Tuning a minibinder against a mannose PTS EIIA protein

The target, the EIIA component of a Pediococcus mannose phosphotransferase system (PTS): MIAYIVASHGEFSESILEASWELFGKQEKVVSVTLKPEEDPKDLLADYQTALKKFDENDQVIFLVDLFGGTPFNVAAQIVVKHSEQMALVAGLNLAMLGEAYVVRDQPLTDAVFRLEQSAKSAVRHLQVPDEVKGDD

The starting design, a 90-residue minibinder: MSLEELREVALKFLREAIVALDDYGIDILDYVGMLAQAQLLAEEGDKKGFIEKLEEILELAEEIAKENPREELSELVKRFKEAYEEAKAN

Co-folded model of the target and the binder:
Amino acid sequence: MIAYIVASHGEFSESILEASWELFGKQEKVVSVTLKPEEDPKDLLADYQTALKKFDENDQVIFLVDLFGGTPFNVAAQIVVKHSEQMALVAGLNLAMLGEAYVVRDQPLTDAVFRLEQSAKSAVRHLQVPDEVKGDD
Amino acid sequence: MSLEELREVALKFLREAIVALDDYGIDILDYVGMLAQAQLLAEEGDKKGFIEKLEEILELAEEIAKENPREELSELVKRFKEAYEEAKAN
Repeated sequence: MIAYIVASHGEFSESILEASWELFGKQEKVVSVTLKPEEDPKDLLADYQTALKKFDENDQVIFLVDLFGGTPFNVAAQIVVKHSEQMALVAGLNLAMLGEAYVVRDQPLTDAVFRLEQSAKSAVRHLQVPDEVKGDD
Repeated sequence: MSLEELREVALKFLREAIVALDDYGIDILDYVGMLAQAQLLAEEGDKKGFIEKLEEILELAEEIAKENPREELSELVKRFKEAYEEAKAN
């Protein structure tokens, strides 16, 4: 089964996880990790390792992080690059990504990653407001 | 060879080099960050930026291989250099 580490600069990961539970129900094997302003990458790496210990050895893990190339991303990448058959890393965390995460947990890792990206991207939309048509006779 | 195919080849060898560096106890945080940046540049179609990023990574990898003279690391750096030259030519 796929477990999740939801990580961010600051408290975003905690808050969005709580919002997701109110919308989609509480989920097991989902852990939030925060990068506090005073922490360095070694502190974050230790926090990720602690979070991983909460999962079973055979669980697949996807890191869901706020910003591509940011510190939460890069520290998670250090882990994922050595475990690419069991772990994945997706950036651009939003509520749609979390909702999809909860429904793809039994999918192959590659398929789950694809669906997470598609759901997150599809949720970013602009409301098209038509211009008022001016009357001609 | 398309830019996307060359990107995949170069990034695959870069990942292999990063894993080898980590296995030898070398701090890889900056290298995984550079890998992510290279991926972004290639996806944006910034060929010049992608080539410049690969050159930066290659220079660092060559410096590390000189400081840590191991056959496996030297071979991975050589393969990365080949991928860099192929990417640069396209």

The site is mostly helical, comprising target residues P41, N74, V75, A77, Q78, V81 and K82, with F68 and S84 in loops. The binder starts with R15, V19 and D22 of its first helix facing the target's V81 and K82, while I28, L29, V32 and A36 of its second helix cover the stretch from Q78 to F68. All structures and outcomes here are computed, not measured, and may not reflect real binding.

Each step mutates the best design so far and is compared with it. Mutated positions always belong to the binder.

Problem: Is L to K at position 29 a gain, a loss or no change?

Solution: A predicted loss. L29, on helix 2, nestles among the target's P41, N74, V75 and Q78. With lysine there is no reliable bound structure, perhaps because a charge suits this partly nonpolar pocket poorly.

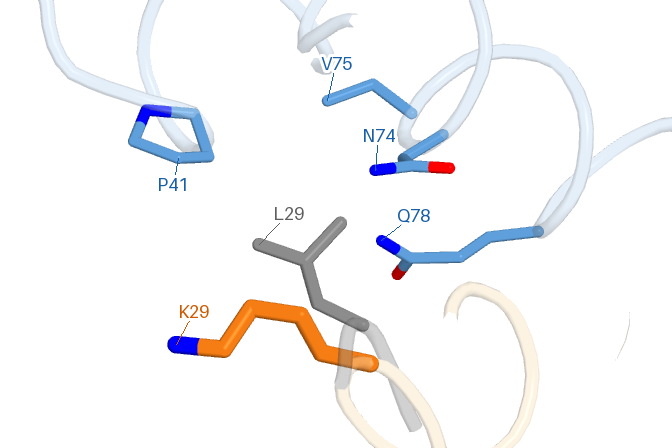
L to K at position 29 near target P41, N74, V75 and Q78, with the old side chain gray, the new one orange and target residues blue. Each close-up shows one of several predicted models, with close polar atoms joined by dashes; the text follows the consensus of the predictions, so the two can differ.

Problem: How do V to I at position 19 and D to Y at position 22 rate as a pair?

Solution: Most likely harmful. V19 rests against the target's V81 and K82, and D22 forms a salt bridge with K82. The variant cannot be placed with confidence. Tyrosine gives up the negative charge and isoleucine adds bulk, but their effects can't be separated here.

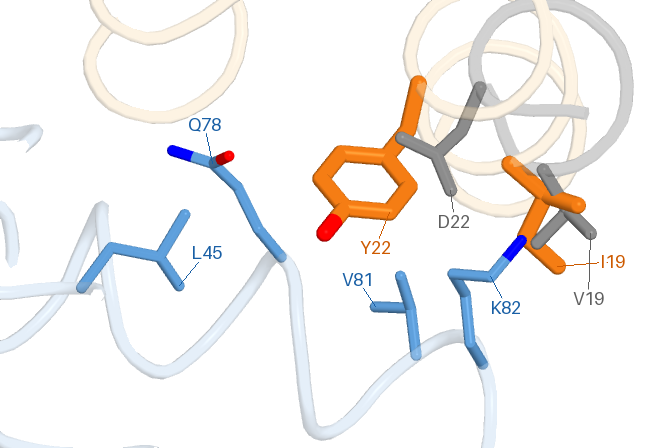
V to I at position 19 and D to Y at position 22, with target L45, Q78, V81 and K82.

Problem: What does L to T at position 29 do to binding strength?

Solution: Predicted strength decreases, and the binder's placement becomes uncertain. Threonine is shorter and more polar than leucine, so it probably cannot fill the space between the target's P41 and V75.

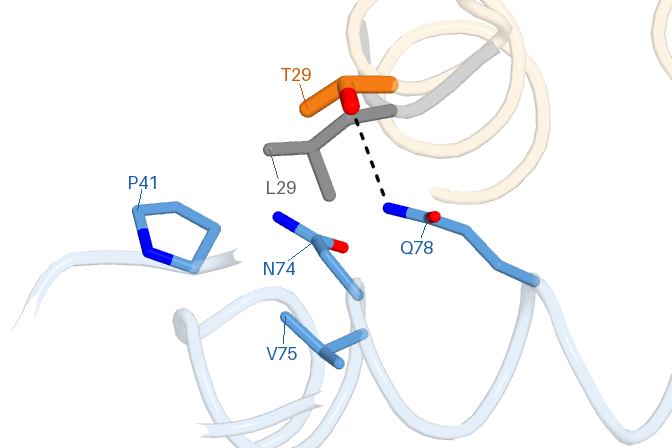
L to T at position 29, with target P41, N74, V75 and Q78.

Problem: Does A to M at position 36 outperform the best design so far?

Solution: No, it is predicted to underperform. A36, on helix 2, lies against the target's F68 and F73, and with methionine no convincing complex emerges. Methionine often suits aromatic neighbors, but there may be no room for it here.

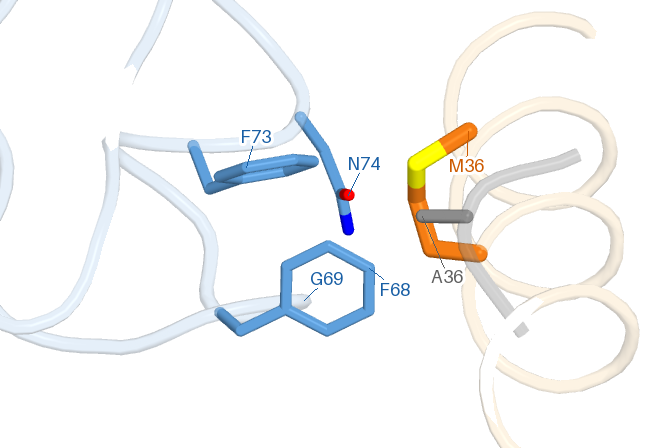
A to M at position 36, with target F68, G69, F73 and N74.

Problem: Does G to E at position 33 raise binding?

Solution: It doesn't; predicted binding is about flat. G33, on helix 2, only grazes the target's N74, whereas glutamate lies against it. The added contact brings no clear benefit, so glycine stays.

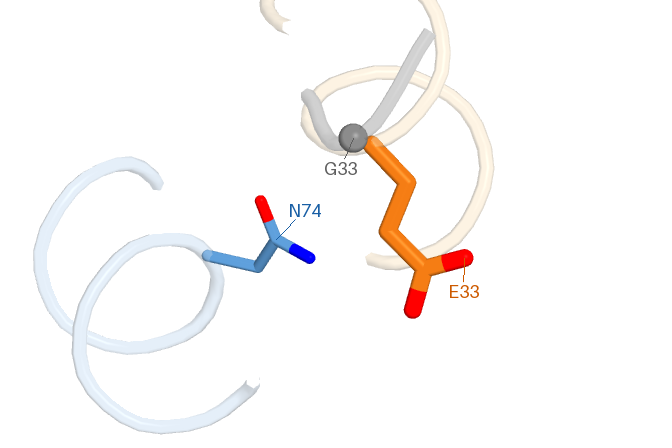
G to E at position 33, with target N74.

Problem: Gain, loss or no change from V to H at position 19?

Solution: A loss, as modelled. Valine offers a compact nonpolar surface to the target's V81 and K82. Histidine's larger, polar ring probably fits less well, and it leaves no dependable binding arrangement.

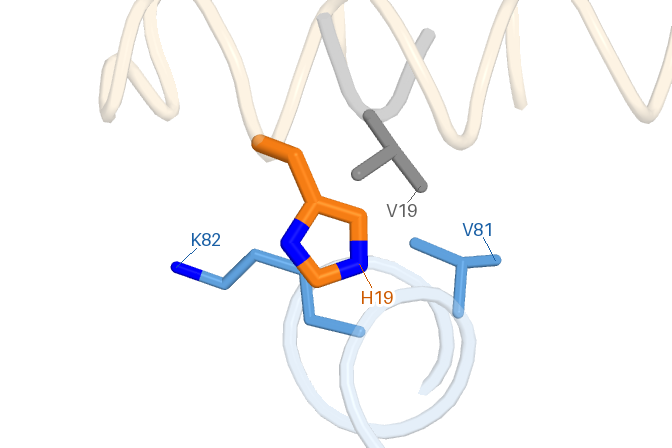
V to H at position 19, overlaid on the earlier design's pose, with target V81 and K82.

Problem: How do I to H at position 28 and L to M at position 29 rate together?

Solution: Most likely harmful. I28 leans on the target's Q78, which L29 also touches from its pocket. Replacing both branched side chains leaves the complex uncertain, and either mutation could be responsible.

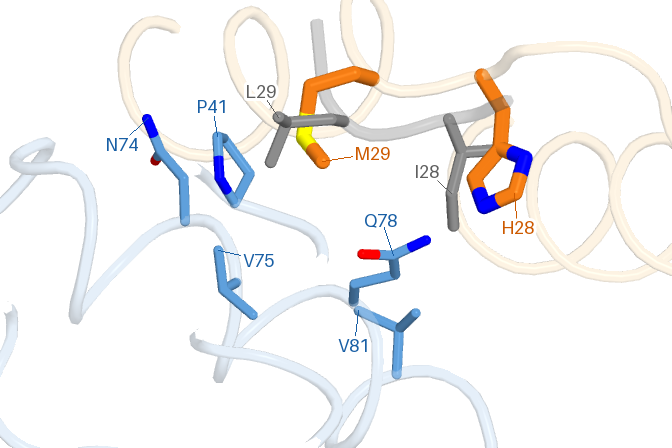
I to H at position 28 and L to M at position 29, with target P41, N74, V75, Q78 and V81.

Problem: What is the impact of Q to R at position 39?

Solution: Predicted binding strength decreases. Q39, on helix 2, just brushes the target's F68, yet the arginine variant finds no reliable fit. So light a contact does little to explain the drop.

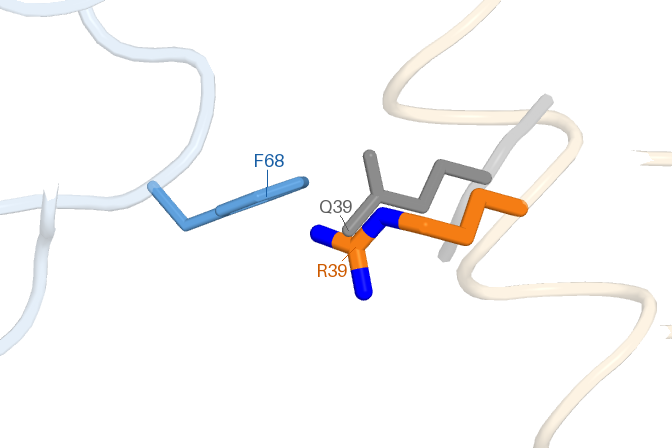
Q to R at position 39, overlaid on the earlier design's pose, with target F68.

Problem: Does a variant with R to D at position 70 and A to V at position 87 outperform the best design so far?

Solution: Yes, in the prediction, and both mutations are carried forward. Position 70 is in a loop and position 87 in helix 4, and neither holds a lasting contact with the target before or after. The binder's V32 now also reaches the target's V81, suggesting an indirect effect that can't be credited to either mutation alone.

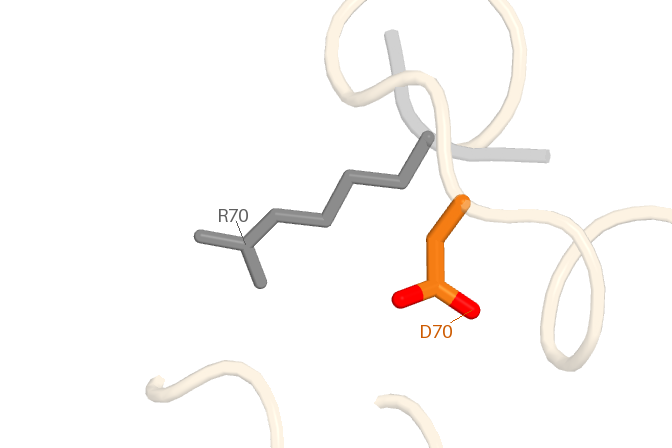
R to D at position 70, with no target residue near enough to draw.

Problem: Does A to G at position 36 raise binding?

Solution: It does in the model, and glycine is kept. Alanine's contacts with the target's F68 and F73 dwindle to a light touch on F68, and the binder's V32 loses contact with the target's N74. Lost contacts don't explain a gain, but given the methionine result, this spot may be crowded enough that less side chain lets the helix sit better.

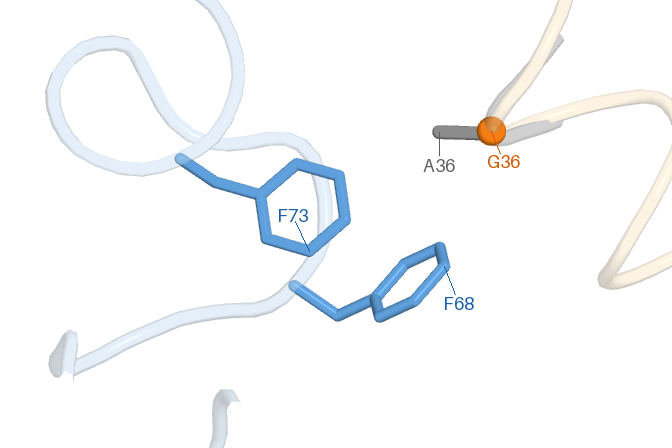
A to G at position 36, with target F68 and F73.

Problem: Is V to Y at position 19 a gain, a loss or no change?

Solution: A large predicted loss. V19 at this point rests on the target's V81, and with tyrosine the binder has no trustworthy placement. As with histidine, a ring seems too bulky for the space.

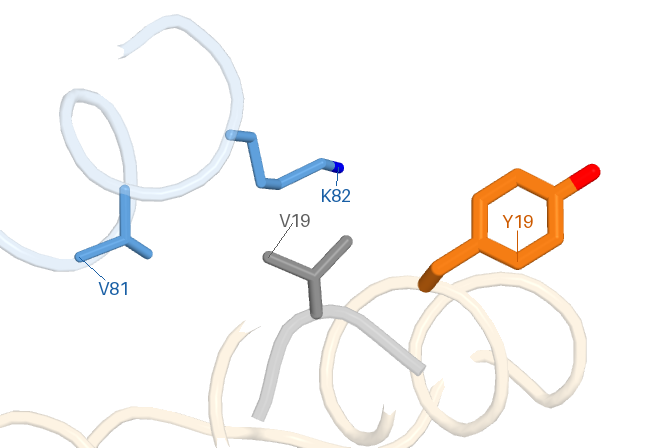
V to Y at position 19, with target V81 and K82.

Problem: How does F to E at position 13 rate?

Solution: Most likely beneficial, and it joins the best design so far. Neither side chain at this helix 1 position stays in touch with the target, so contacts don't account for the gain. A shift in the binder's own packing or charge is one possibility.

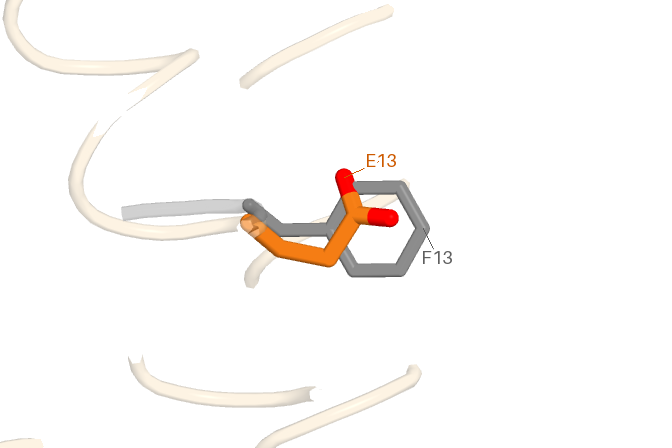
F to E at position 13, with no target residue near enough to draw.

Problem: How does V to M at position 32 affect binding strength?

Solution: Predicted strength falls sharply. V32, on helix 2, is back in contact with the target's N74, along with A77, Q78 and V81. Methionine yields no credible complex. It is also nonpolar, so its length and shape are the likely trouble.

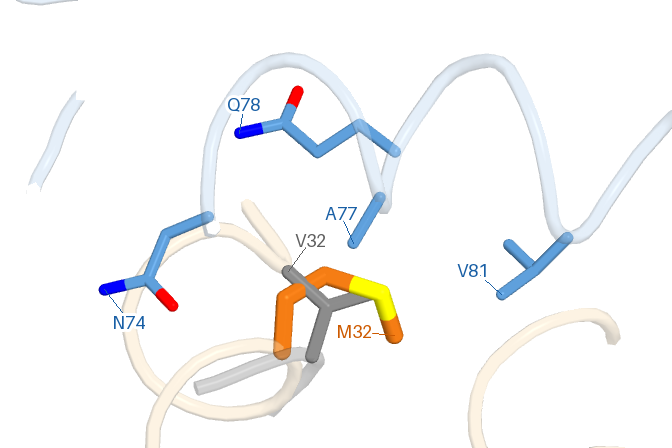
V to M at position 32, with target N74, A77, Q78 and V81.

Problem: Does D to Q at position 22 outperform the best design so far?

Solution: No, it is predicted to do far worse, with no well-defined bound structure. Neutral glutamine cannot keep D22's salt bridge to the target's K82. The tyrosine variant also lacked that charge, which suggests the pairing matters.

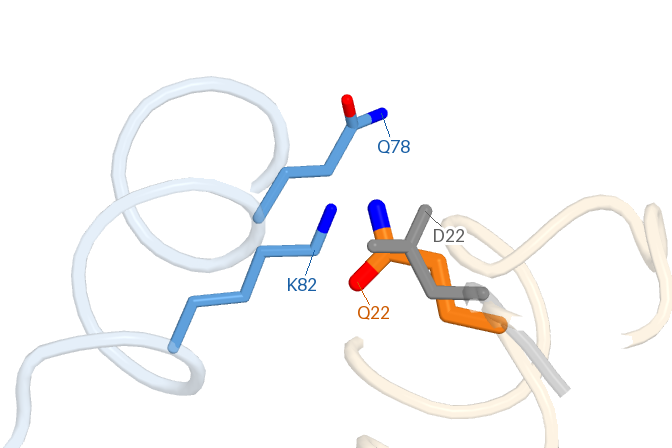
D to Q at position 22, with target Q78 and K82.

Problem: Does L to K at position 35 raise binding?

Solution: It doesn't; it lowers predicted binding greatly and leaves the binder's placement in doubt. L35, on helix 2, only skims the target's V81, which hardly explains so large a drop. Lysine may bring charge too near a nonpolar patch or disturb the binder's own packing.

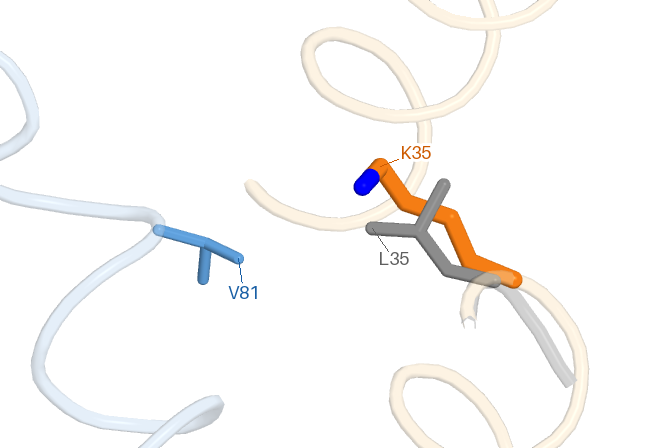
L to K at position 35, overlaid on the earlier design's pose, with target V81.

Problem: Gain, loss or no change from V to Q at position 32?

Solution: A large computed loss. Valine's fit among the target's N74, A77, Q78 and V81 gives way to an uncertain complex. Polar glutamine and nonpolar methionine are both longer than valine, pointing to a tight space.

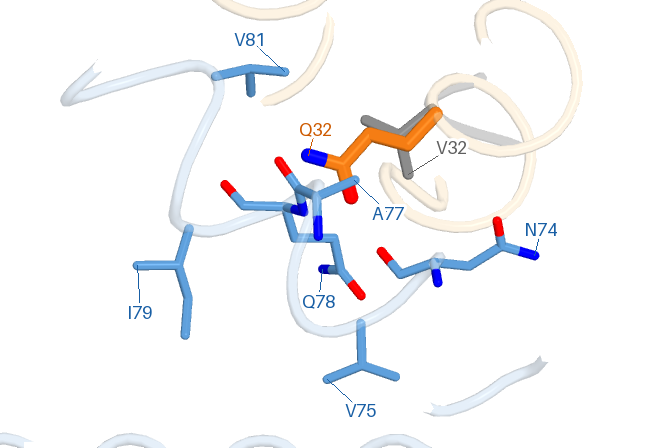
V to Q at position 32, overlaid on the earlier design's pose, with target N74, A77, Q78 and V81.

The best design overall carries F to E at position 13, A to G at position 36, R to D at position 70 and A to V at position 87: MSLEELREVALKELREAIVALDDYGIDILDYVGMLGQAQLLAEEGDKKGFIEKLEEILELAEEIAKENPDEELSELVKRFKEAYEEVKAN

It is predicted to bind far better than the starting design, with a confidently modelled interface.

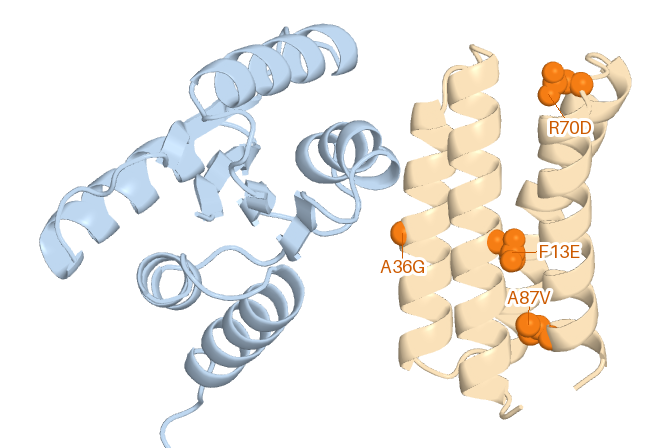
The final complex, with the target pale blue, the binder pale orange and side chains that differ from the start as orange spheres.

So what does this target want? The predictions favor compact, branched nonpolar side chains at the center: binder L29 among the target's P41, N74, V75 and Q78, V32 against N74, A77, Q78 and V81, and V19 against V81 and K82. They also favor negative charge facing the target's K82, which ends up in salt bridges with binder D22 and D23. Around these, binder R15 touches the target's V81 and hydrogen bonds to its backbone, I28 rests on Q78, and L40 meets F68. Position 36 does best with glycine.

The predictions argue against rings at binder position 19, lysine or threonine at 29, longer side chains at 32 or 36, loss of the charge at 22, and the positive residues tried at 35 and 39. Every modelled gain comes from trimming a side chain or changing residues away from the interface, so they favor preserving the central contacts and exploring around them.